# Side-chain swaps in an antibody against a PRC-barrel protein

The target is a PRC-barrel domain-containing protein from a Euryarchaeota archaeon, possibly a single domain of it: MAKILAKNLTNKRVMLTDGSELGIVYNVIMESKTGELLYLMVKPNSFVDTSKYKNQDNYLLIPFNAVRAAKDYAIVDKKMMTGSDFD

The starting binder is an antibody Fv: VH: QVQLVQSGAEVKKPGASVKVSCKASGYTFTDYIYTWVRQAPGQGLEWMGWIIAHDGGTNYAQRLQGRVTMTTDTSTSTAYMELRSLRSDDTAVYYCARKSLRPGSDDRRYGPPWGQGTLVTVSS VL: DIQMTQSPSSLSASVGDRVTITCRASQSIDDDLNWYQQKPGKAPKLLISAASSLVSGVPSRFSGSGSGTDFTLTISSLQPDDFATYYCQQGDVLSSTFGQGTKLEIK

Predicted complex (target, then binder):
């Protein structure tokens, strides 16, 4: 995982490692006391079934540690997107 | 009905460039990723990279970085792959294939369709 | 890059045989493994996606298994149409790789 400026994540398109496109980064959620980055807050594409993913107020909440690369896209590890894949 | 048709065979000299086309029909072109794969004579398959049709985003195999350019023309539903500074070891059949952008979908659509292949021969 | 190693490189078998082809990844790829069949002069044909998901229209004698680093393609009762070269592929969009291939020939 490369170093990423949080500003650079905003408005990036989000793709899973299998090539599926989820949406666009809206914001990043940080733990206020520690500065730890917790979640990527993603506005989902219209065809995405948000019930399959952790979500809040119609935004997907993607664990920040699931981000594998952030060039033109934020590439997210598909395994880390489901509860069964987090163990 | 759903198909990818590639441009015809090409013979090139070392140092030249080749641009292979891959025309889609029977579906919405912009909903997909277009992947390019090549196969040298008697050899296995080599992934070259991909392009996302709706925005032109690309990712290339590191060995080809700097020599390959992938583009699309949405008005003609066509993907293109250009390989520059050709060498004799670029002689291969070049295939295009599509892949769905939809999350959670079965990845059974990483081809079909594949294009029929385009032989590019690089010889002096 | 993740290296994909297939075994064996070639295999001779008879119609009706059960055959097994293996693919090993140099690091864990979970279930992100596809199997393809290729006949001479033709584009590859996808058989199995996600390690074990049989593609619609592919005969049920084909099956896939495995996760992590070790994967297997099995043909339960070989048919004449099955003589071809088989490739595994890890499908990570950052850098996808194919195994070197396994040629399945008639004995």
């Amino acid at each position: 995982m490369a170093k990423i400026l949080a500003k650079n994540l905003t408005n990036k398109r989000v793709m899973l490692t299998d090539g599926s496109e989820l949406g666009i980064v809206y914001n990043v959620i940080m733990e206020s006391k520690t500065g730890e980055l917790l979640y990527l807050m993603v506005k989902p594409n219209s065809f995405v079934d948000t019930s399959k993913y952790k979500n809040q107020d119609n935004y997907l909440l993607i664990p920040f540690n699931a981000v594998r690369a952030a060039k033109d896209y934020a590439i997210v590890d598909k395994k880390m997107m489901t509860g069964s894949d987090f163990d | 009905q759903v198909q990818l048709v590639q441009s015809g065979a090409e013979v090139k000299k070392p140092g030249a460039s080749v641009k292979v086309s891959c025309k889609a029909s029977g579906y919405t072109f912009t909903d997909y990723i277009y992947t390019w794969v090549r196969q040298a004579p008697g050899q296995g398959l080599e992934w070259m990279g991909w392009i996302i049709a709706h925005d032109g985003g690309t990712n290339y195999a590191q060995r080809l970085q700097g020599r390959v350019t992938m583009t699309t023309d949405t008005s003609t539903s066509t993907a293109y792959m250009e390989l520059r500074s050709l060498r004799s070891d670029d002689t291969a059949v070049y295939y295009c294939a599509r892949k769905s952008l939809r999350p959670g979908s079965d990845d059974r659509r990483y081809g079909p369709p594949w294009g029929q292949g385009t032989l590019v021969t690089v010889s002096s | 890059d993740i290296q994909m190693t297939q075994s064996p490189s070639s295999l001779s078998a008879s119609v009706g045989d059960r055959v097994t082809i293996t693919c090993r990844a140099s690091q864990s790829i979970d279930d992100d493994l596809n199997w393809y069949q290729q006949k001479p002069g033709k584009a590859p044909k996808l058989l199995i996606s996600a390690a074990s998901s049989l593609v619609s229209g592919v005969p049920s004698r084909f099956s896939g298994s495995g996760s992590g680093t070790d994967f297997t393609l099995t043909i339960s009762s070989l048919q004449p149409d099955d003589f071809a070269t088989y490739y595994c592929q890890q499908g990570d969009v950052l850098s996808s790789t194919f195994g070197q291939g396994t040629k399945l020939e008639i004995k």

Numbering is sequential along each chain. Antibody residues carry the label VH or VL, and unlabeled residues belong to the target. Every structure and effect described here is predicted, and none comes from measurement.

The site centers on a loop, Thr17 to Glu21, and the strand residues Arg13, Met15, Arg68 and Ile75. Other loops supply Phe47 and Tyr73. In the starting model, CDR-H2 covers Arg13, Met15 and Tyr73, while CDR-H3 and CDR-L3 form backbone hydrogen bonds with Glu21 and Thr17, respectively. Each variant is compared with its parent, the best design up to that point.

## VH R102L

VH R102L is predicted to diminish binding. The parent's CDR-H3 arginine lies against Phe47, and its backbone hydrogen-bonds to Ser20. Leucine might seem a natural neighbor for an aromatic ring, but the variant has no reliable docking, so the cause of the loss is unclear.

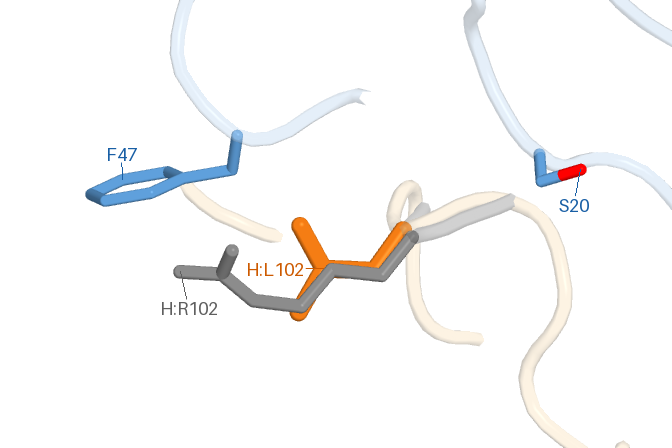
VH R102L beside Ser20 and Phe47, with the old side chain in gray, the new one in orange and target residues in blue. Each close-up shows one of several predicted models, with close polar atoms joined by dashes; some don't hold up in repeat predictions, and the text doesn't count them.

## VL D92Y

The calculation disfavors VL D92Y. In CDR-L3, the aspartate touches Thr17 and forms a salt bridge with Arg68. Tyrosine removes the charge and adds a bulky ring. Either could matter, and the modelled complex is too uncertain to separate them.

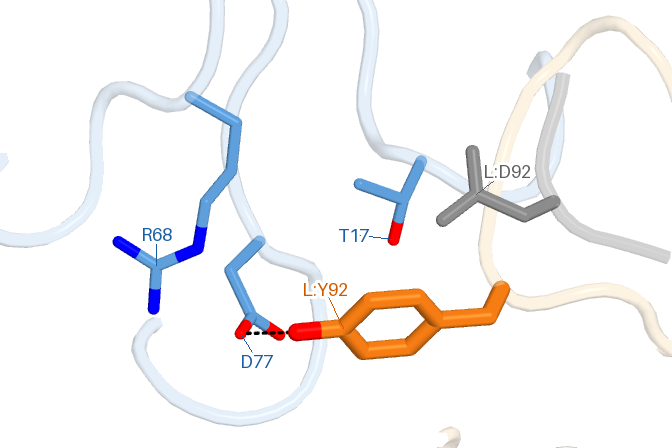
VL D92Y with Thr17, Arg68 and Asp77.

## VL D92E

VL D92E leaves predicted binding about the same, and the parent stays. Glutamate keeps the charge yet loses the Arg68 salt bridge and only grazes Asp18. Elsewhere, VH Arg108 gains contacts with Ser20 and the Asp18 backbone, perhaps offsetting lost packing against Leu22 and Ala69.

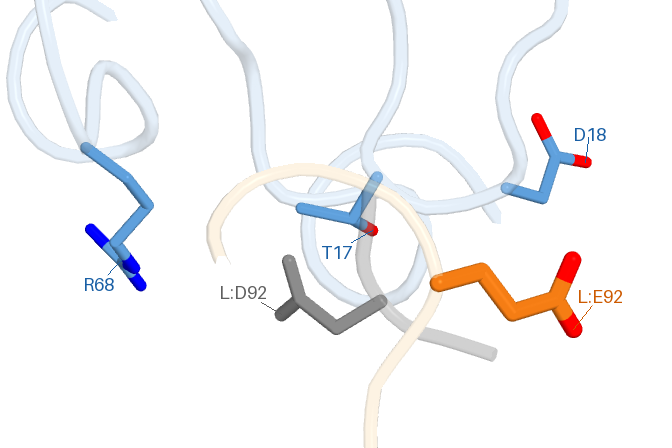
VL D92E with Thr17, Asp18 and Arg68.

## VH P103F

VH P103F is disfavored by the calculation. The proline nestles against Ser20, Leu22 and Phe47, whereas the phenylalanine variant cannot be placed with confidence. Proline is compact and restricts the backbone, so it may hold CDR-H3 in a shape that suits this surface.

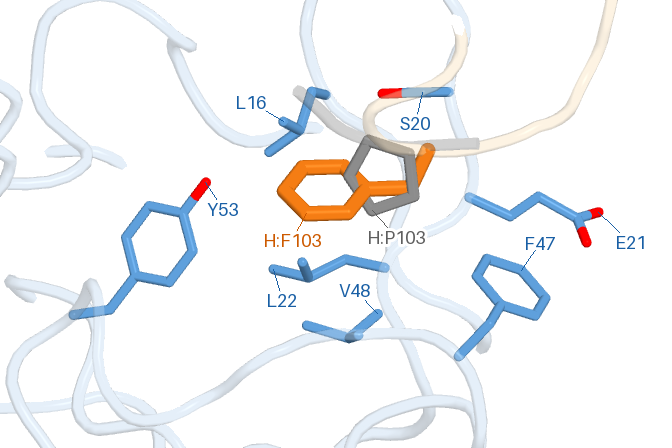
VH P103F among target residues including Ser20, Leu22 and Phe47.

## VH H54V

The swap VH H54V is predicted to diminish binding. This CDR-H2 histidine rests on Arg13 and hydrogen-bonds to Glu21. Valine's side chain cannot make that bond, a plausible cost at a charged patch, although no dependable structure confirms it.

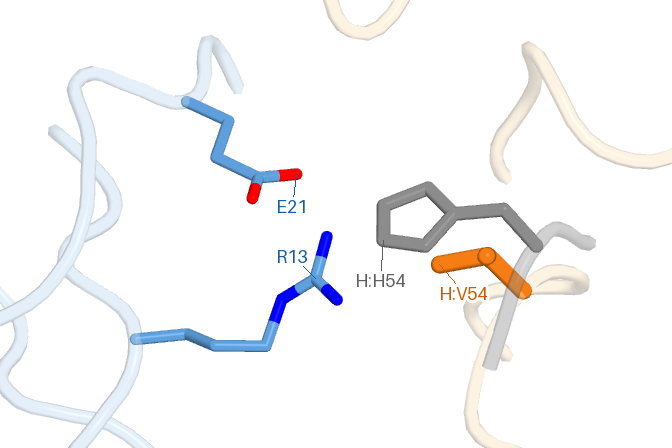
VH H54V with Arg13 and Glu21.

## VL D92S

With VL D92S, predicted binding is essentially unchanged, and the swap is not kept. Serine gives up the salt bridge and merely brushes Thr17. VH Arg108 gains a bond to the Asp18 backbone and VL Leu94 reaches Thr17, while packing against Gly19, Leu22 and Ala69 is lost. Since a small neutral residue is tolerated, tyrosine's penalty more likely reflects bulk than lost charge.

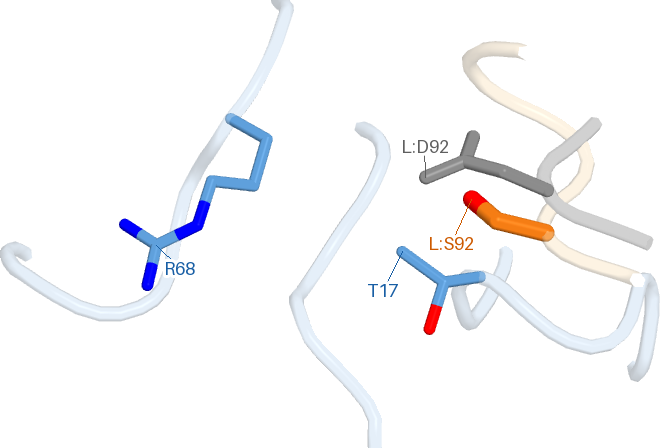
VL D92S with Thr17 and Arg68.

## VH S100Y

The calculation disfavors VH S100Y. The serine makes only glancing contact with Gly19, and the variant has no trustworthy placement, so contacts do not explain the result. A large ring might disturb the flanking VH Lys99 and VH Leu101, both of which hydrogen-bond to the target's backbone.

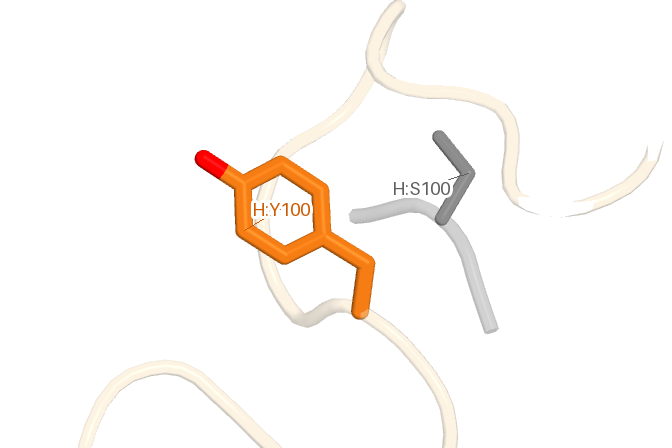
VH S100Y, with no target residue near enough to be drawn.

## VH I52V

VH I52V is predicted to boost binding, and this variant becomes the parent. Isoleucine touches both Met15 and Tyr73, while valine, one carbon smaller, keeps only Tyr73. However, the backbone of VH Thr58 gains a hydrogen bond to Asp72. The smaller side chain may let CDR-H2 settle more closely against that loop.

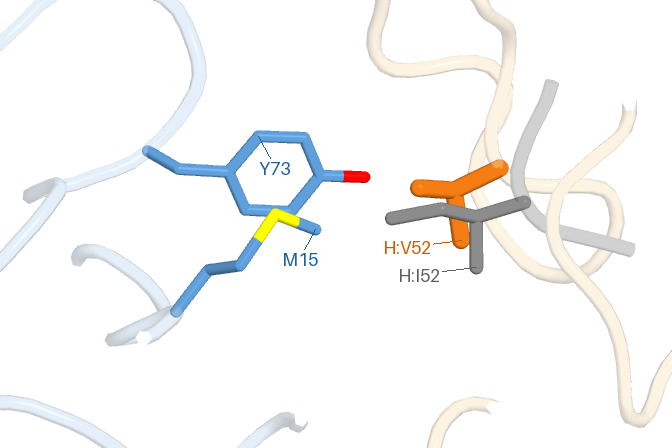
VH I52V with Met15 and Tyr73.

## VH T58Y/VL V93T

The pair VH T58Y/VL V93T is strongly disfavored by the calculation. In the parent, VH Thr58 makes the new bond to Asp72. VL Val93 pairs backbones with Thr17 and fits against Thr17, Asp18 and Ile75. Tyrosine adds bulk at the first position, and threonine brings a hydroxyl toward nonpolar Ile75 at the second. No reliable complex emerges, and neither swap can be blamed alone.

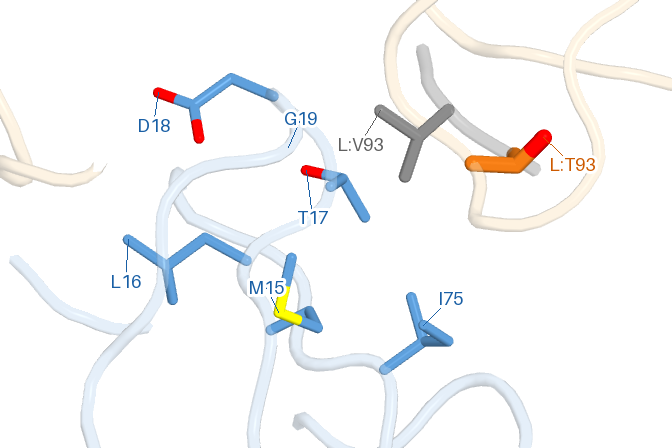
VL V93T among target residues including Thr17, Asp18 and Ile75.

## VH D55N

The calculation favors VH D55N, which joins VH I52V in the parent. Asparagine gives up aspartate's salt bridge to Arg13 but preserves the hydrogen bond and packing with Tyr73. VH Thr58 also gains a further hydrogen bond to Asp72. A neutral amide may be easier to bury beside Tyr73, or better tolerated near acidic Asp72. A salt bridge need not repay the cost of removing water from its charges.

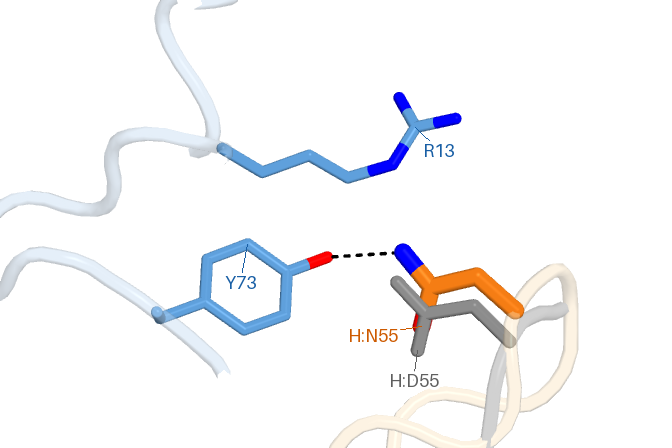
VH D55N with Arg13 and Tyr73.

## VH V52I/R102L

VH V52I/R102L is predicted to diminish binding greatly. The parent's valine contacts Tyr73 and its arginine contacts Phe47, but the variant's contacts cannot be assigned reliably. One swap reverses an earlier gain and the other repeats an earlier loss, so both probably contribute.

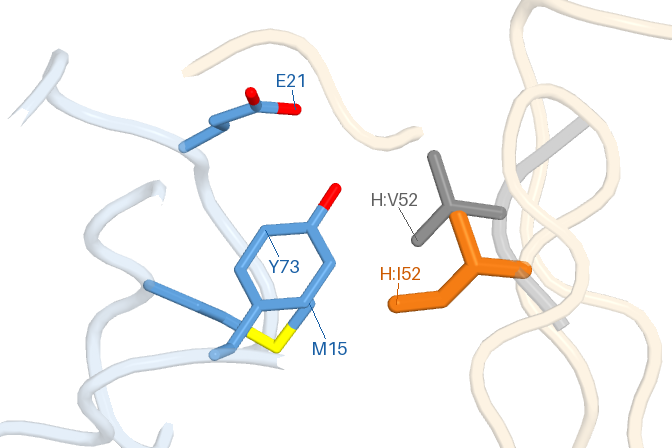
VH V52I with Met15, Glu21 and Tyr73.

## VH G57H/VL V93H

The calculation strongly disfavors VH G57H/VL V93H. Where glycine scarcely reaches Asp72 and Tyr73, VH His57 lies against Met15 and Tyr73. VL His93 abandons valine's backbone pairing with Thr17 and its surrounding packing, instead bonding to Asp77 and leaning on Lys79.

The whole antibody shifts, moving VH Trp50 and VH Val52 off Tyr73 and onto Gly19. The new contacts apparently fail to replace the old, although this pair cannot show which swap is responsible.

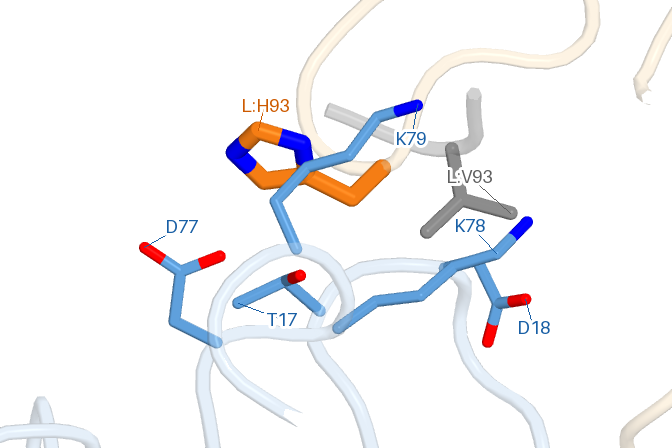
VL V93H with Thr17, Asp18, Asp77 and Lys79, showing the parent overlaid on the variant's pose.

## VL V93Y

VL V93Y is predicted to diminish binding sharply. Valine fits among Met15, Thr17, Asp18 and Ile75, and with tyrosine no convincing docking remains. The ring is probably too large to fit while the backbone stays paired with Thr17. Histidine may pose the same difficulty in the preceding variant.

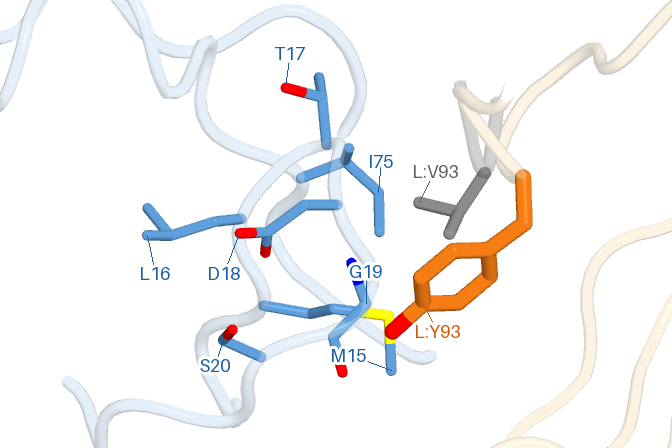
VL V93Y overlaid on the parent's pose, near Met15, Thr17, Asp18 and Ile75.

## VL L94M

VL L94M makes no appreciable difference to predicted binding, so leucine stays. Methionine retains the contacts with Arg68 and Ile75 and adds Ala69, while VH Trp50 loses touch with Tyr73 and Ile75. The gain and losses may roughly cancel.

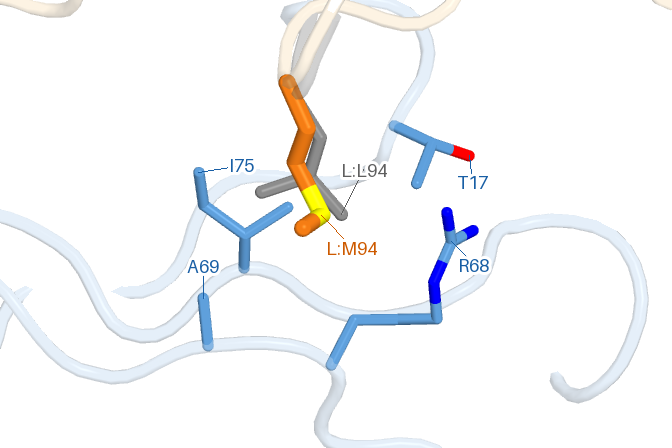
VL L94M with Thr17, Arg68, Ala69 and Ile75.

## VH I33M/G57H

VH I33M/G57H is predicted to boost binding greatly, and both swaps enter the parent. In CDR-H1, methionine trades isoleucine's contact with Gly19 for one with nonpolar Met15. In CDR-H2, histidine lies against Asp72 and Tyr73, which glycine hardly reaches. VH His54 also gains packing against Glu21.

In exchange, VH Trp50 leaves Ile75, VH Asn55 loses its packing with Tyr73, and the VH Thr58 backbone releases Asp72. Better coverage of Met15 and Tyr73 plausibly outweighs these losses, though neither swap is tested alone. Because VH His57 is accommodated here, VL His93 is the likelier cause of the earlier shift.

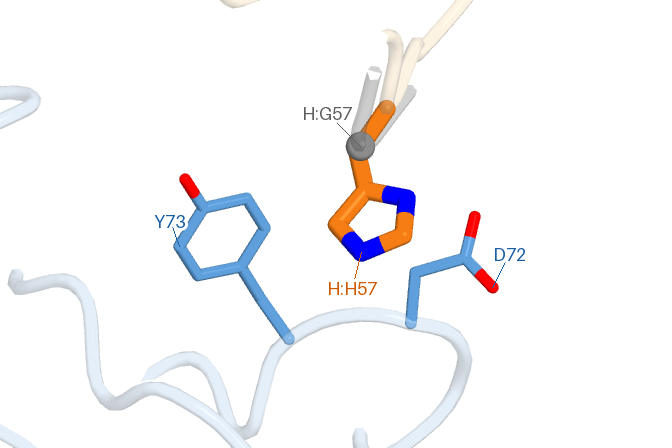
VH G57H with Asp72 and Tyr73.

## VL V93A

VL V93A is disfavored by the calculation. Alanine keeps the backbone bond and packing with Thr17 but no longer reaches Asp18 or Ile75, and VH His54 loses its packing against Glu21. Backbone pairing thus appears to be only part of this position's job, with valine's methyl groups filling useful space.

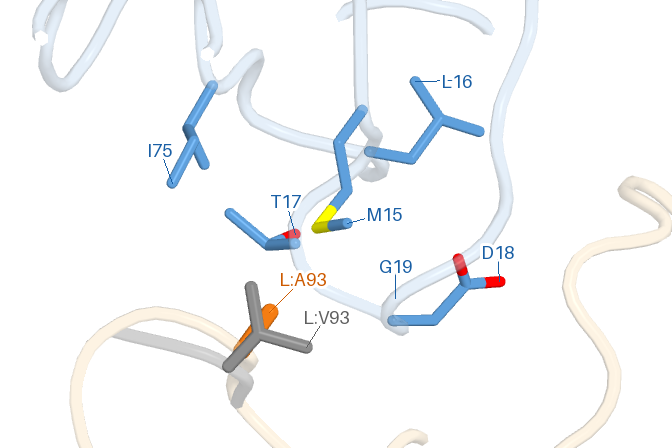
VL V93A among target residues including Thr17, Asp18 and Ile75.

## The final design: VH I33M/I52V/D55N/G57H

The best design overall carries these four VH swaps and an unchanged VL. It is predicted to bind far better than the starting antibody, and its interface is modelled with confidence.

Its sequence is: VH: QVQLVQSGAEVKKPGASVKVSCKASGYTFTDYMYTWVRQAPGQGLEWMGWIVAHNGHTNYAQRLQGRVTMTTDTSTSTAYMELRSLRSDDTAVYYCARKSLRPGSDDRRYGPPWGQGTLVTVSS VL: DIQMTQSPSSLSASVGDRVTITCRASQSIDDDLNWYQQKPGKAPKLLISAASSLVSGVPSRFSGSGSGTDFTLTISSLQPDDFATYYCQQGDVLSSTFGQGTKLEIK

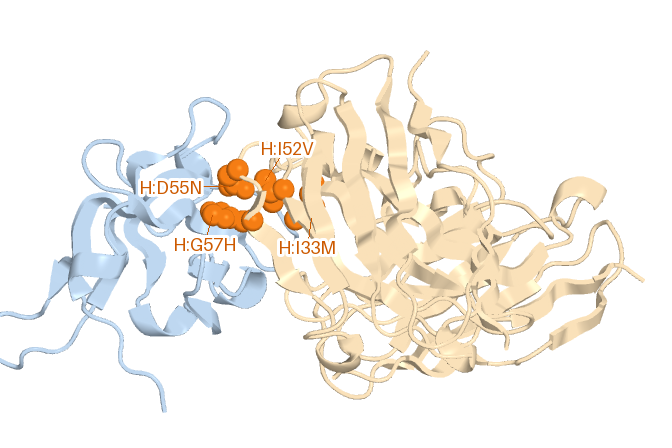
The final complex, with the target in pale blue, the antibody in pale orange and the side chains of VH I33M/I52V/D55N/G57H as orange spheres.

## What the target wants from a binder

The predictions favor a binder that grips the backbone of the central loop, with VL Val93 bonding to Thr17, VH Lys99 to Asp18 and VH Leu101 to Glu21. VL position 93 appears to need a compact, branched, nonpolar side chain. Alanine and tyrosine are disfavored there, as are the pairs containing threonine or histidine.

Around Met15, Asp72 and Tyr73, the favored arrangement combines VH Trp50 with a small hydrophobic valine at VH 52, a neutral hydrogen-bonding asparagine at VH 55, and methionine and histidine together at VH 33 and 57. The predictions also favor keeping VH His54 at Glu21, and VH Arg102 and VH Pro103 against Phe47.

Neither starting salt bridge appears essential. VL 92 tolerates aspartate, glutamate or serine, and VL 94 accepts leucine or methionine. The changes to avoid are large aromatic rings at VH 100, VH 103, VL 92 and VL 93, and the aliphatic replacements tried at VH 54 and VH 102.